Mutating an antibody Fv against LscR

The target is LscR: MQTTGSHGMNEILDQLRKEFATPCPSLSAVRERYFSHLSNDRNLLRKINAGRIDLKVSRTGGSRQGHPFVYLHDLAKYLSAIVTNRAA

The starting Fv, with VH and VL each numbered sequentially: VH: QVHLVQSGAEVKKPGASVKVSCKASGYPKKFYVIHWVRQAPGQRLEWMGWIIPPFGIIRYSQKFQDRVTITRDTSASTAYMELSSLRSEDTAVYYCALEDLVDEYGGFQIWGQGTMVTVSS VL: DIVMTQSPDSLAVSLGERATINCKSSQNLLNSKLQRNYLAWYQQKPGQPPKLLFYWASTRSSGVPDRFSGSGSGTDFTLTISSLQAEDVAVYYCHQSLSTRSTFGGGTKVEIK

Every structure here is predicted, and every statement about binding is inferred from those predictions, not measured.

The first mutant carries VH I57F, in CDR-H2, where the isoleucine rests against target G8 and I12. It scores below the starting Fv, which remains the working design. The phenylalanine reaches the same residues, and VH K29 gains a hydrogen bond to target H37, but VL T100 loses contact with target T84. The larger ring may shift how the Fv sits.

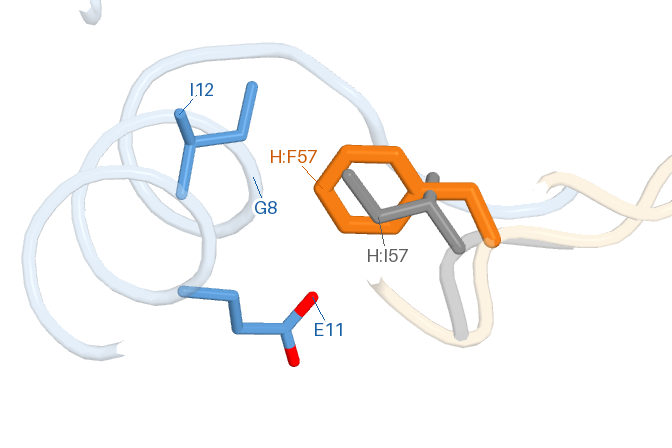
VH I57F beside target G8, E11 and I12, with the old side chain gray, the new one orange and the target's residues blue. Each close-up shows one of several predicted models, with close polar atoms joined by dashes; the description keeps to bonds found in a majority of the models.

VL N31S changes a CDR-L1 asparagine that hydrogen-bonds to the backbone of target R86. The mutation is predicted to be harmless, though no improvement, and is not kept. The shorter serine only grazes R86, so this hydrogen bond seems dispensable, perhaps because other binder residues also hold the arginine.

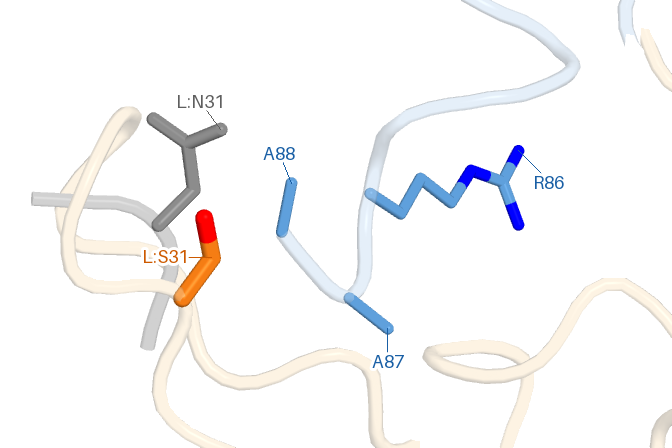
VL N31S with target R86, A87 and A88.

In the same loop, VL L34S replaces a leucine that just brushes target G51. This mutant scores level with the working design and is set aside. The serine makes no lasting contact. Elsewhere, VL Y38 and L98 lose their packing against target R86, and VH D103 replaces VH V102 against target H37. The leucine probably contributes little at this stage.

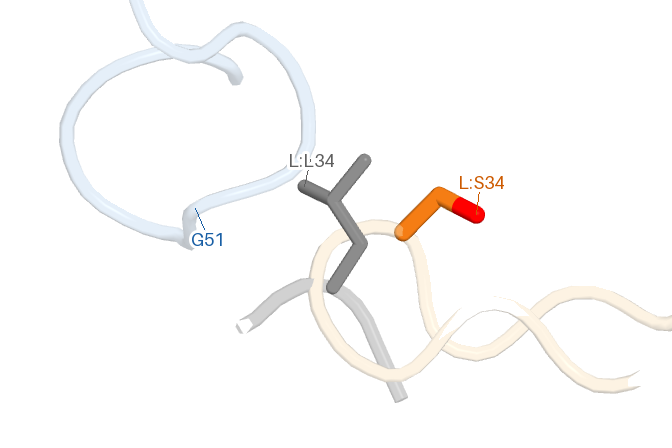
VL L34S near target G51.

VH P54H alters a CDR-H2 proline that lies at the edge of contact with target Q15. The mutation is expected to help, and the mutant becomes the working design. The histidine lies against target Q15 and Y34 and forms hydrogen bonds to target E19 and Y34. Its ring offers both a flat surface and polar nitrogens, which likely suits these helical residues better than proline, whose side chain cannot hydrogen-bond.

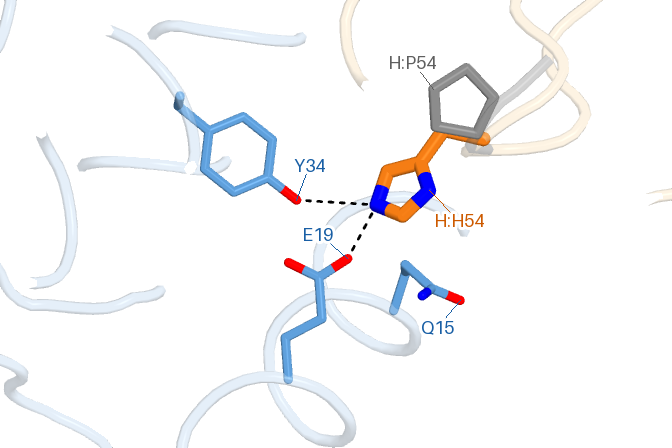
VH P54H with target Q15, E19 and Y34.

With VH H54 in place, VH I57F is tested again, the isoleucine still lying against target G8 and I12. It is predicted to be harmful and is dropped. The ring now meets target E11 and I12, while packing is lost between VH H54 and target Q15, VH F55 and target Y34, and VH V102 and target H37. Making room for the ring appears to disturb its neighbors.

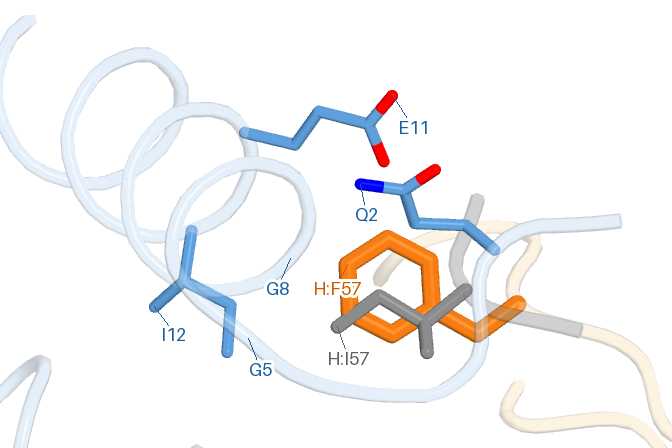
VH I57F with target Q2, G5, G8, E11 and I12.

One position along, VH I58T replaces an isoleucine that has no consistent contact with the target. The mutant scores about the same as the working design and is not adopted. The threonine also stays clear of the target, which probably explains the indifference.

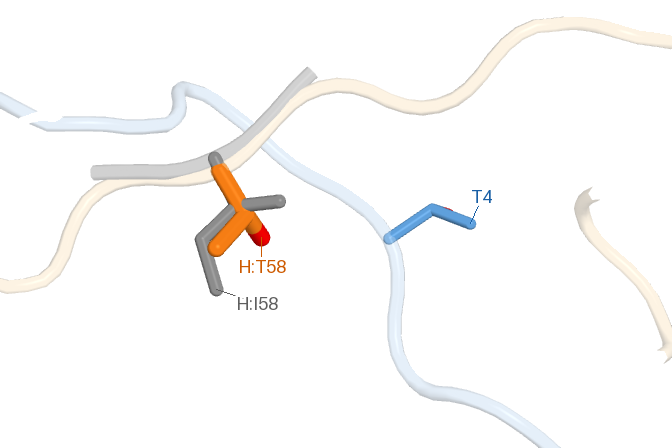
VH I58T near target T4.

VH D103T removes a negative charge from CDR-H3, where the aspartate makes only glancing contact with target H37, K47, R52 and I53. No change in binding is predicted, and D103 stays. The threonine settles against H37. Although basic residues are close by, the loosely engaged aspartate seems to gain little from them in this design.

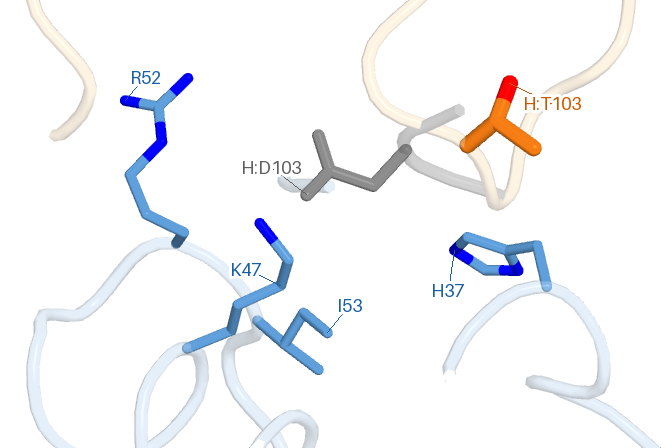
VH D103T with target H37, K47, R52 and I53.

VH I57H puts a polar ring in place of the isoleucine that contacts target G8 and I12. This mutation is expected to hurt, so it is discarded. The histidine only skims target G8 and T84. VH R59 picks up target T4, but VH I52 loses its contact with target V83. As with phenylalanine, a rigid ring may be awkward to fit here.

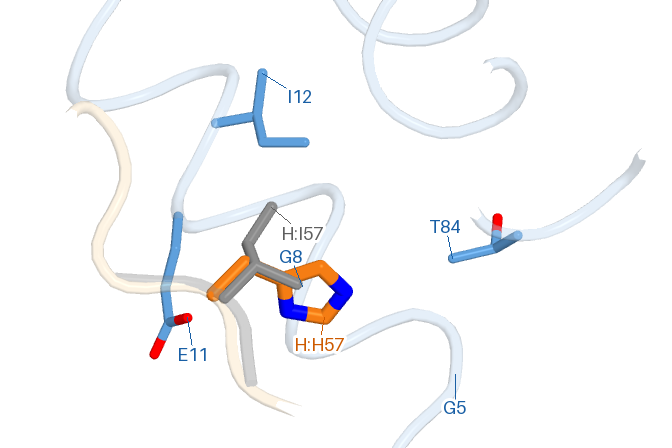
VH I57H with target G5, G8, E11, I12 and T84.

VH I57S trades the same isoleucine, next to target G8 and I12, for a small polar residue. The mutant scores neither above nor below the working design, which keeps I57. The serine has only faint contact with target G8, E11 and I12, and VH Y60 gains a contact with target Q2. Since the isoleucine's packing can be given up, the trouble with the rings is more plausibly their bulk or shape.

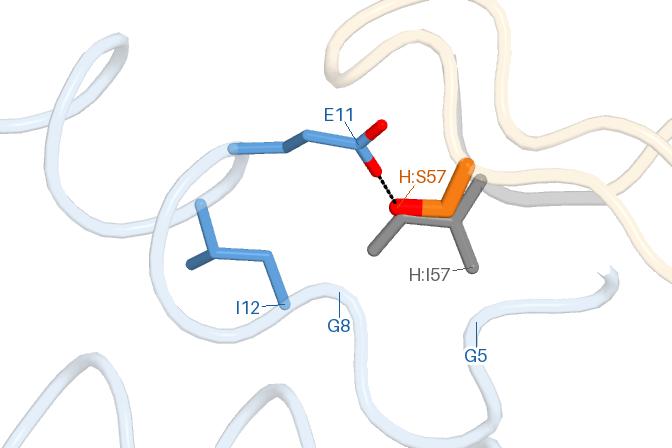
VH I57S with target G5, G8, E11 and I12.

VH D103G removes the side chain that sits loosely among target H37, K47, R52 and I53. It is predicted to be harmless but brings no gain, and is left out. The glycine scarcely reaches H37, while VH I58 comes against target Q2. Like the threonine mutant, this suggests that the working design depends little on the aspartate.

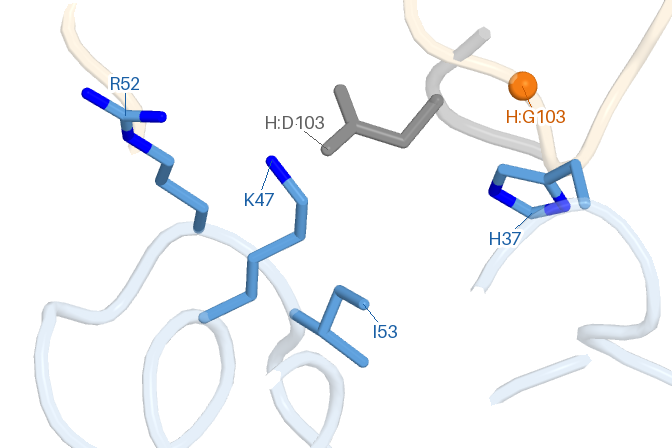
VH D103G with target H37, K47, R52 and I53.

Back in CDR-H2, VH I52M changes an isoleucine that presses against V83 in a target helix. The mutant scores above the working design and takes its place, carrying both H54 and M52. The methionine touches V83 only lightly in this prediction, so the contacts do not explain the gain. A flexible, unbranched side chain may simply fit more easily.

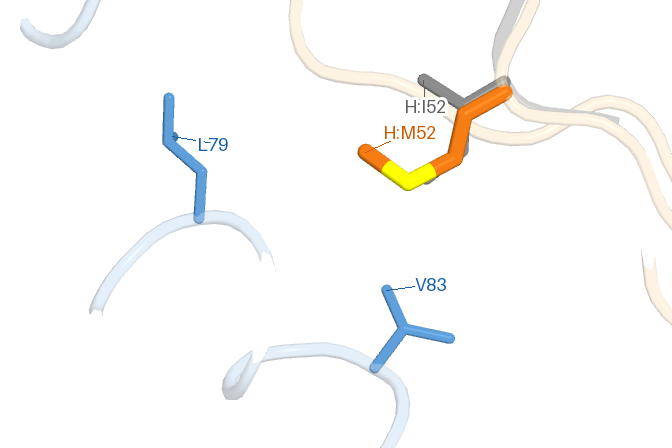
VH I52M with target L79 and V83.

VH I57F is now made alongside M52, again replacing the isoleucine that meets target G8 and I12. This time the mutant scores about level with the working design, and it is not kept. The phenylalanine retains G8 and I12 and extends to target S80 and T84. The ring can evidently find room in some arrangements, though its wider contact brings no predicted benefit.

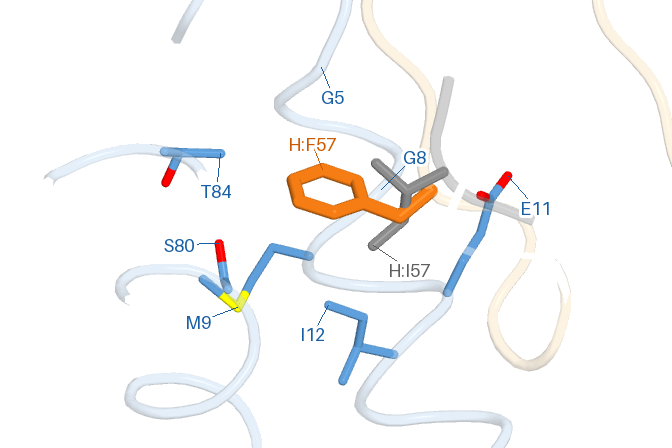
VH I57F with target G5, G8, M9, E11, I12, S80 and T84.

In CDR-L3, VL S97N replaces a serine that hydrogen-bonds to target R86 through both its backbone and its side chain. The mutation is expected neither to help nor to hurt, and the serine stays. Asparagine preserves both interactions, so either small polar residue appears able to fill this role.

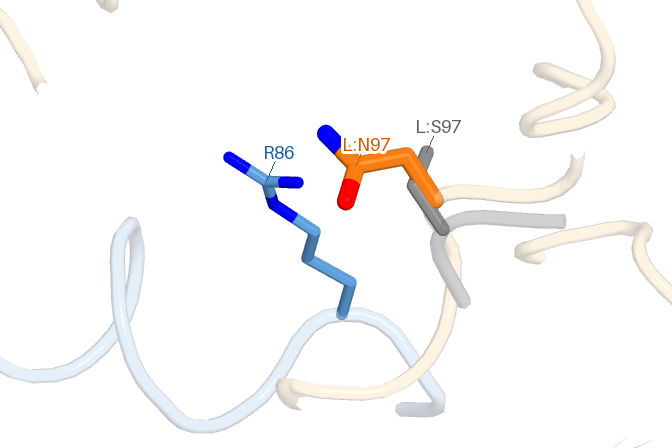
VL S97N with target R86.

VH V102A trims a CDR-H3 valine that leans on H37 in a target loop. The mutation is predicted to be helpful and joins the working design. Alanine still contacts H37, and in models of this design the adjacent VH D103 hydrogen-bonds to H37 and forms a salt bridge with target K47. The smaller side chain may let the loop settle into a better position for these polar interactions.

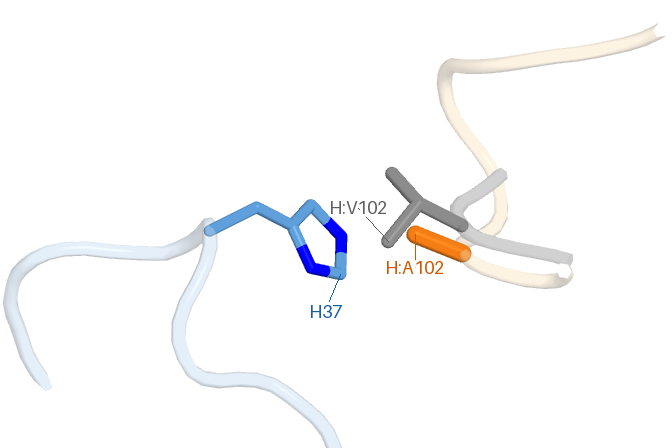
VH V102A with target H37.

VH K29R exchanges one positive side chain for another in CDR-H1, where the lysine lies just within reach of target S36 and H37. Predicted binding is essentially unchanged, and the lysine is retained. The arginine only brushes S36, consistent with a peripheral position where neither residue does much.

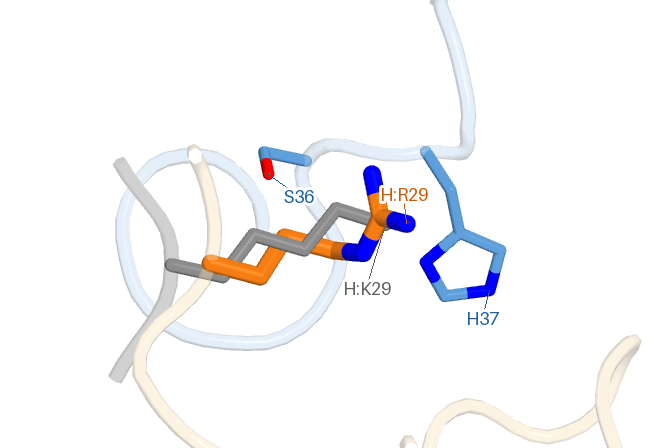
VH K29R with target S36 and H37.

VH A102F places an aromatic ring where the alanine touches target H37. The mutant scores below the working design and is rejected. The phenylalanine contacts target Y34, F35 and H37, VH K29 comes against H37, and VL L98 gains a backbone hydrogen bond to target R86. However, VH D103 loses its hydrogen bond to H37 and both its packing and its salt bridge with target K47. The added bulk probably displaces the loop, at a cost the new contacts do not repay.

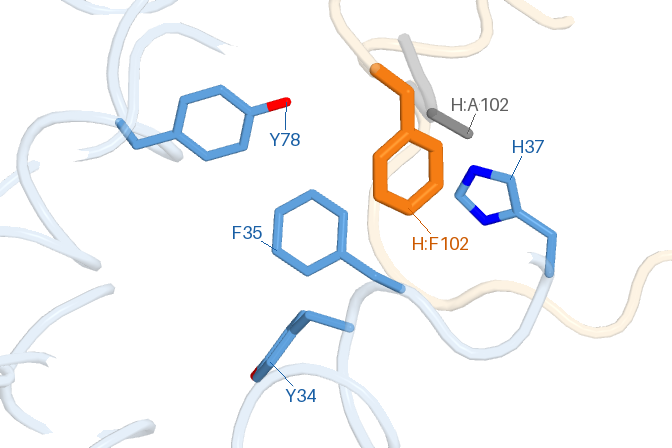
VH A102F with target Y34, F35, H37 and Y78.

VH I57F is tried in the design containing A102, where the isoleucine lies against target G8, E11 and I12. The mutant scores far below the working design, and I57 stays. The ring keeps these contacts and also reaches target V83, while VH M52, which rests against V83 in the working design, loses it. The two side chains may compete for that surface. Across these backgrounds, phenylalanine at VH 57 ranges from neutral to very harmful in the predictions.

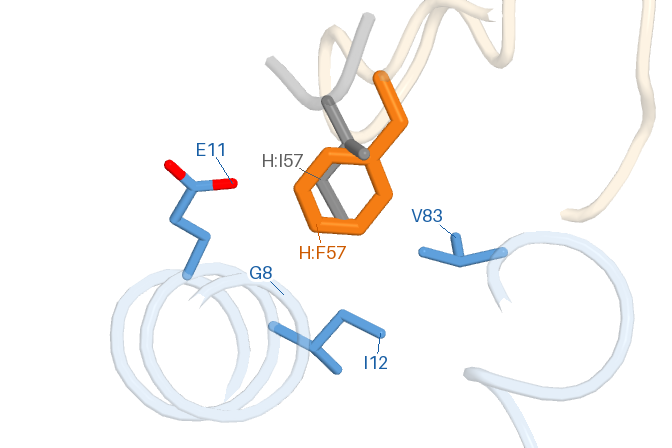
VH I57F with target G8, E11, I12 and V83.

The best design combines VH P54H, I52M and V102A, with VL unchanged. It scores far above the starting Fv, and its interface is predicted with confidence.

Its sequence is: VH: QVHLVQSGAEVKKPGASVKVSCKASGYPKKFYVIHWVRQAPGQRLEWMGWIMPHFGIIRYSQKFQDRVTITRDTSASTAYMELSSLRSEDTAVYYCALEDLADEYGGFQIWGQGTMVTVSS VL: DIVMTQSPDSLAVSLGERATINCKSSQNLLNSKLQRNYLAWYQQKPGQPPKLLFYWASTRSSGVPDRFSGSGSGTDFTLTISSLQAEDVAVYYCHQSLSTRSTFGGGTKVEIK

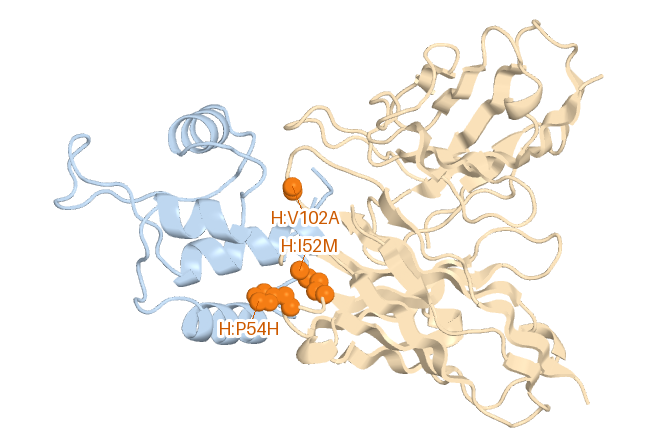
The whole final complex, with the target pale blue, the binder pale orange and the side chains that differ from the start as orange spheres.

Against LscR, the predictions favor hydrophobic cover for the target's helices, with polar partners alongside. VH F31, W50, M52 and L101 cover target L79, I82 and V83, with methionine preferred to isoleucine at VH 52. VH F55 and I57 cover target I12. At VH 54, histidine is favored over proline, probably because it can both lie against target Q15 and Y34 and hydrogen-bond to target E19 and Y34.

The target's basic residues are met by acidic and polar side chains. Target R86 forms a salt bridge with VH E99 and hydrogen bonds with VL N31 and S97, and is flanked by VL Y38 and L98. Of these, VL 31 tolerates serine and VL 97 asparagine. Target K47 pairs with VH E104 and D103, although D103 was replaceable before A102 was introduced.

The predictions favor a small residue at VH 102, against target H37, and a non-aromatic one such as isoleucine or serine at VH 57. Rings at these positions are best avoided, since even when they touch more of the target, they tend to cost neighboring residues their contacts.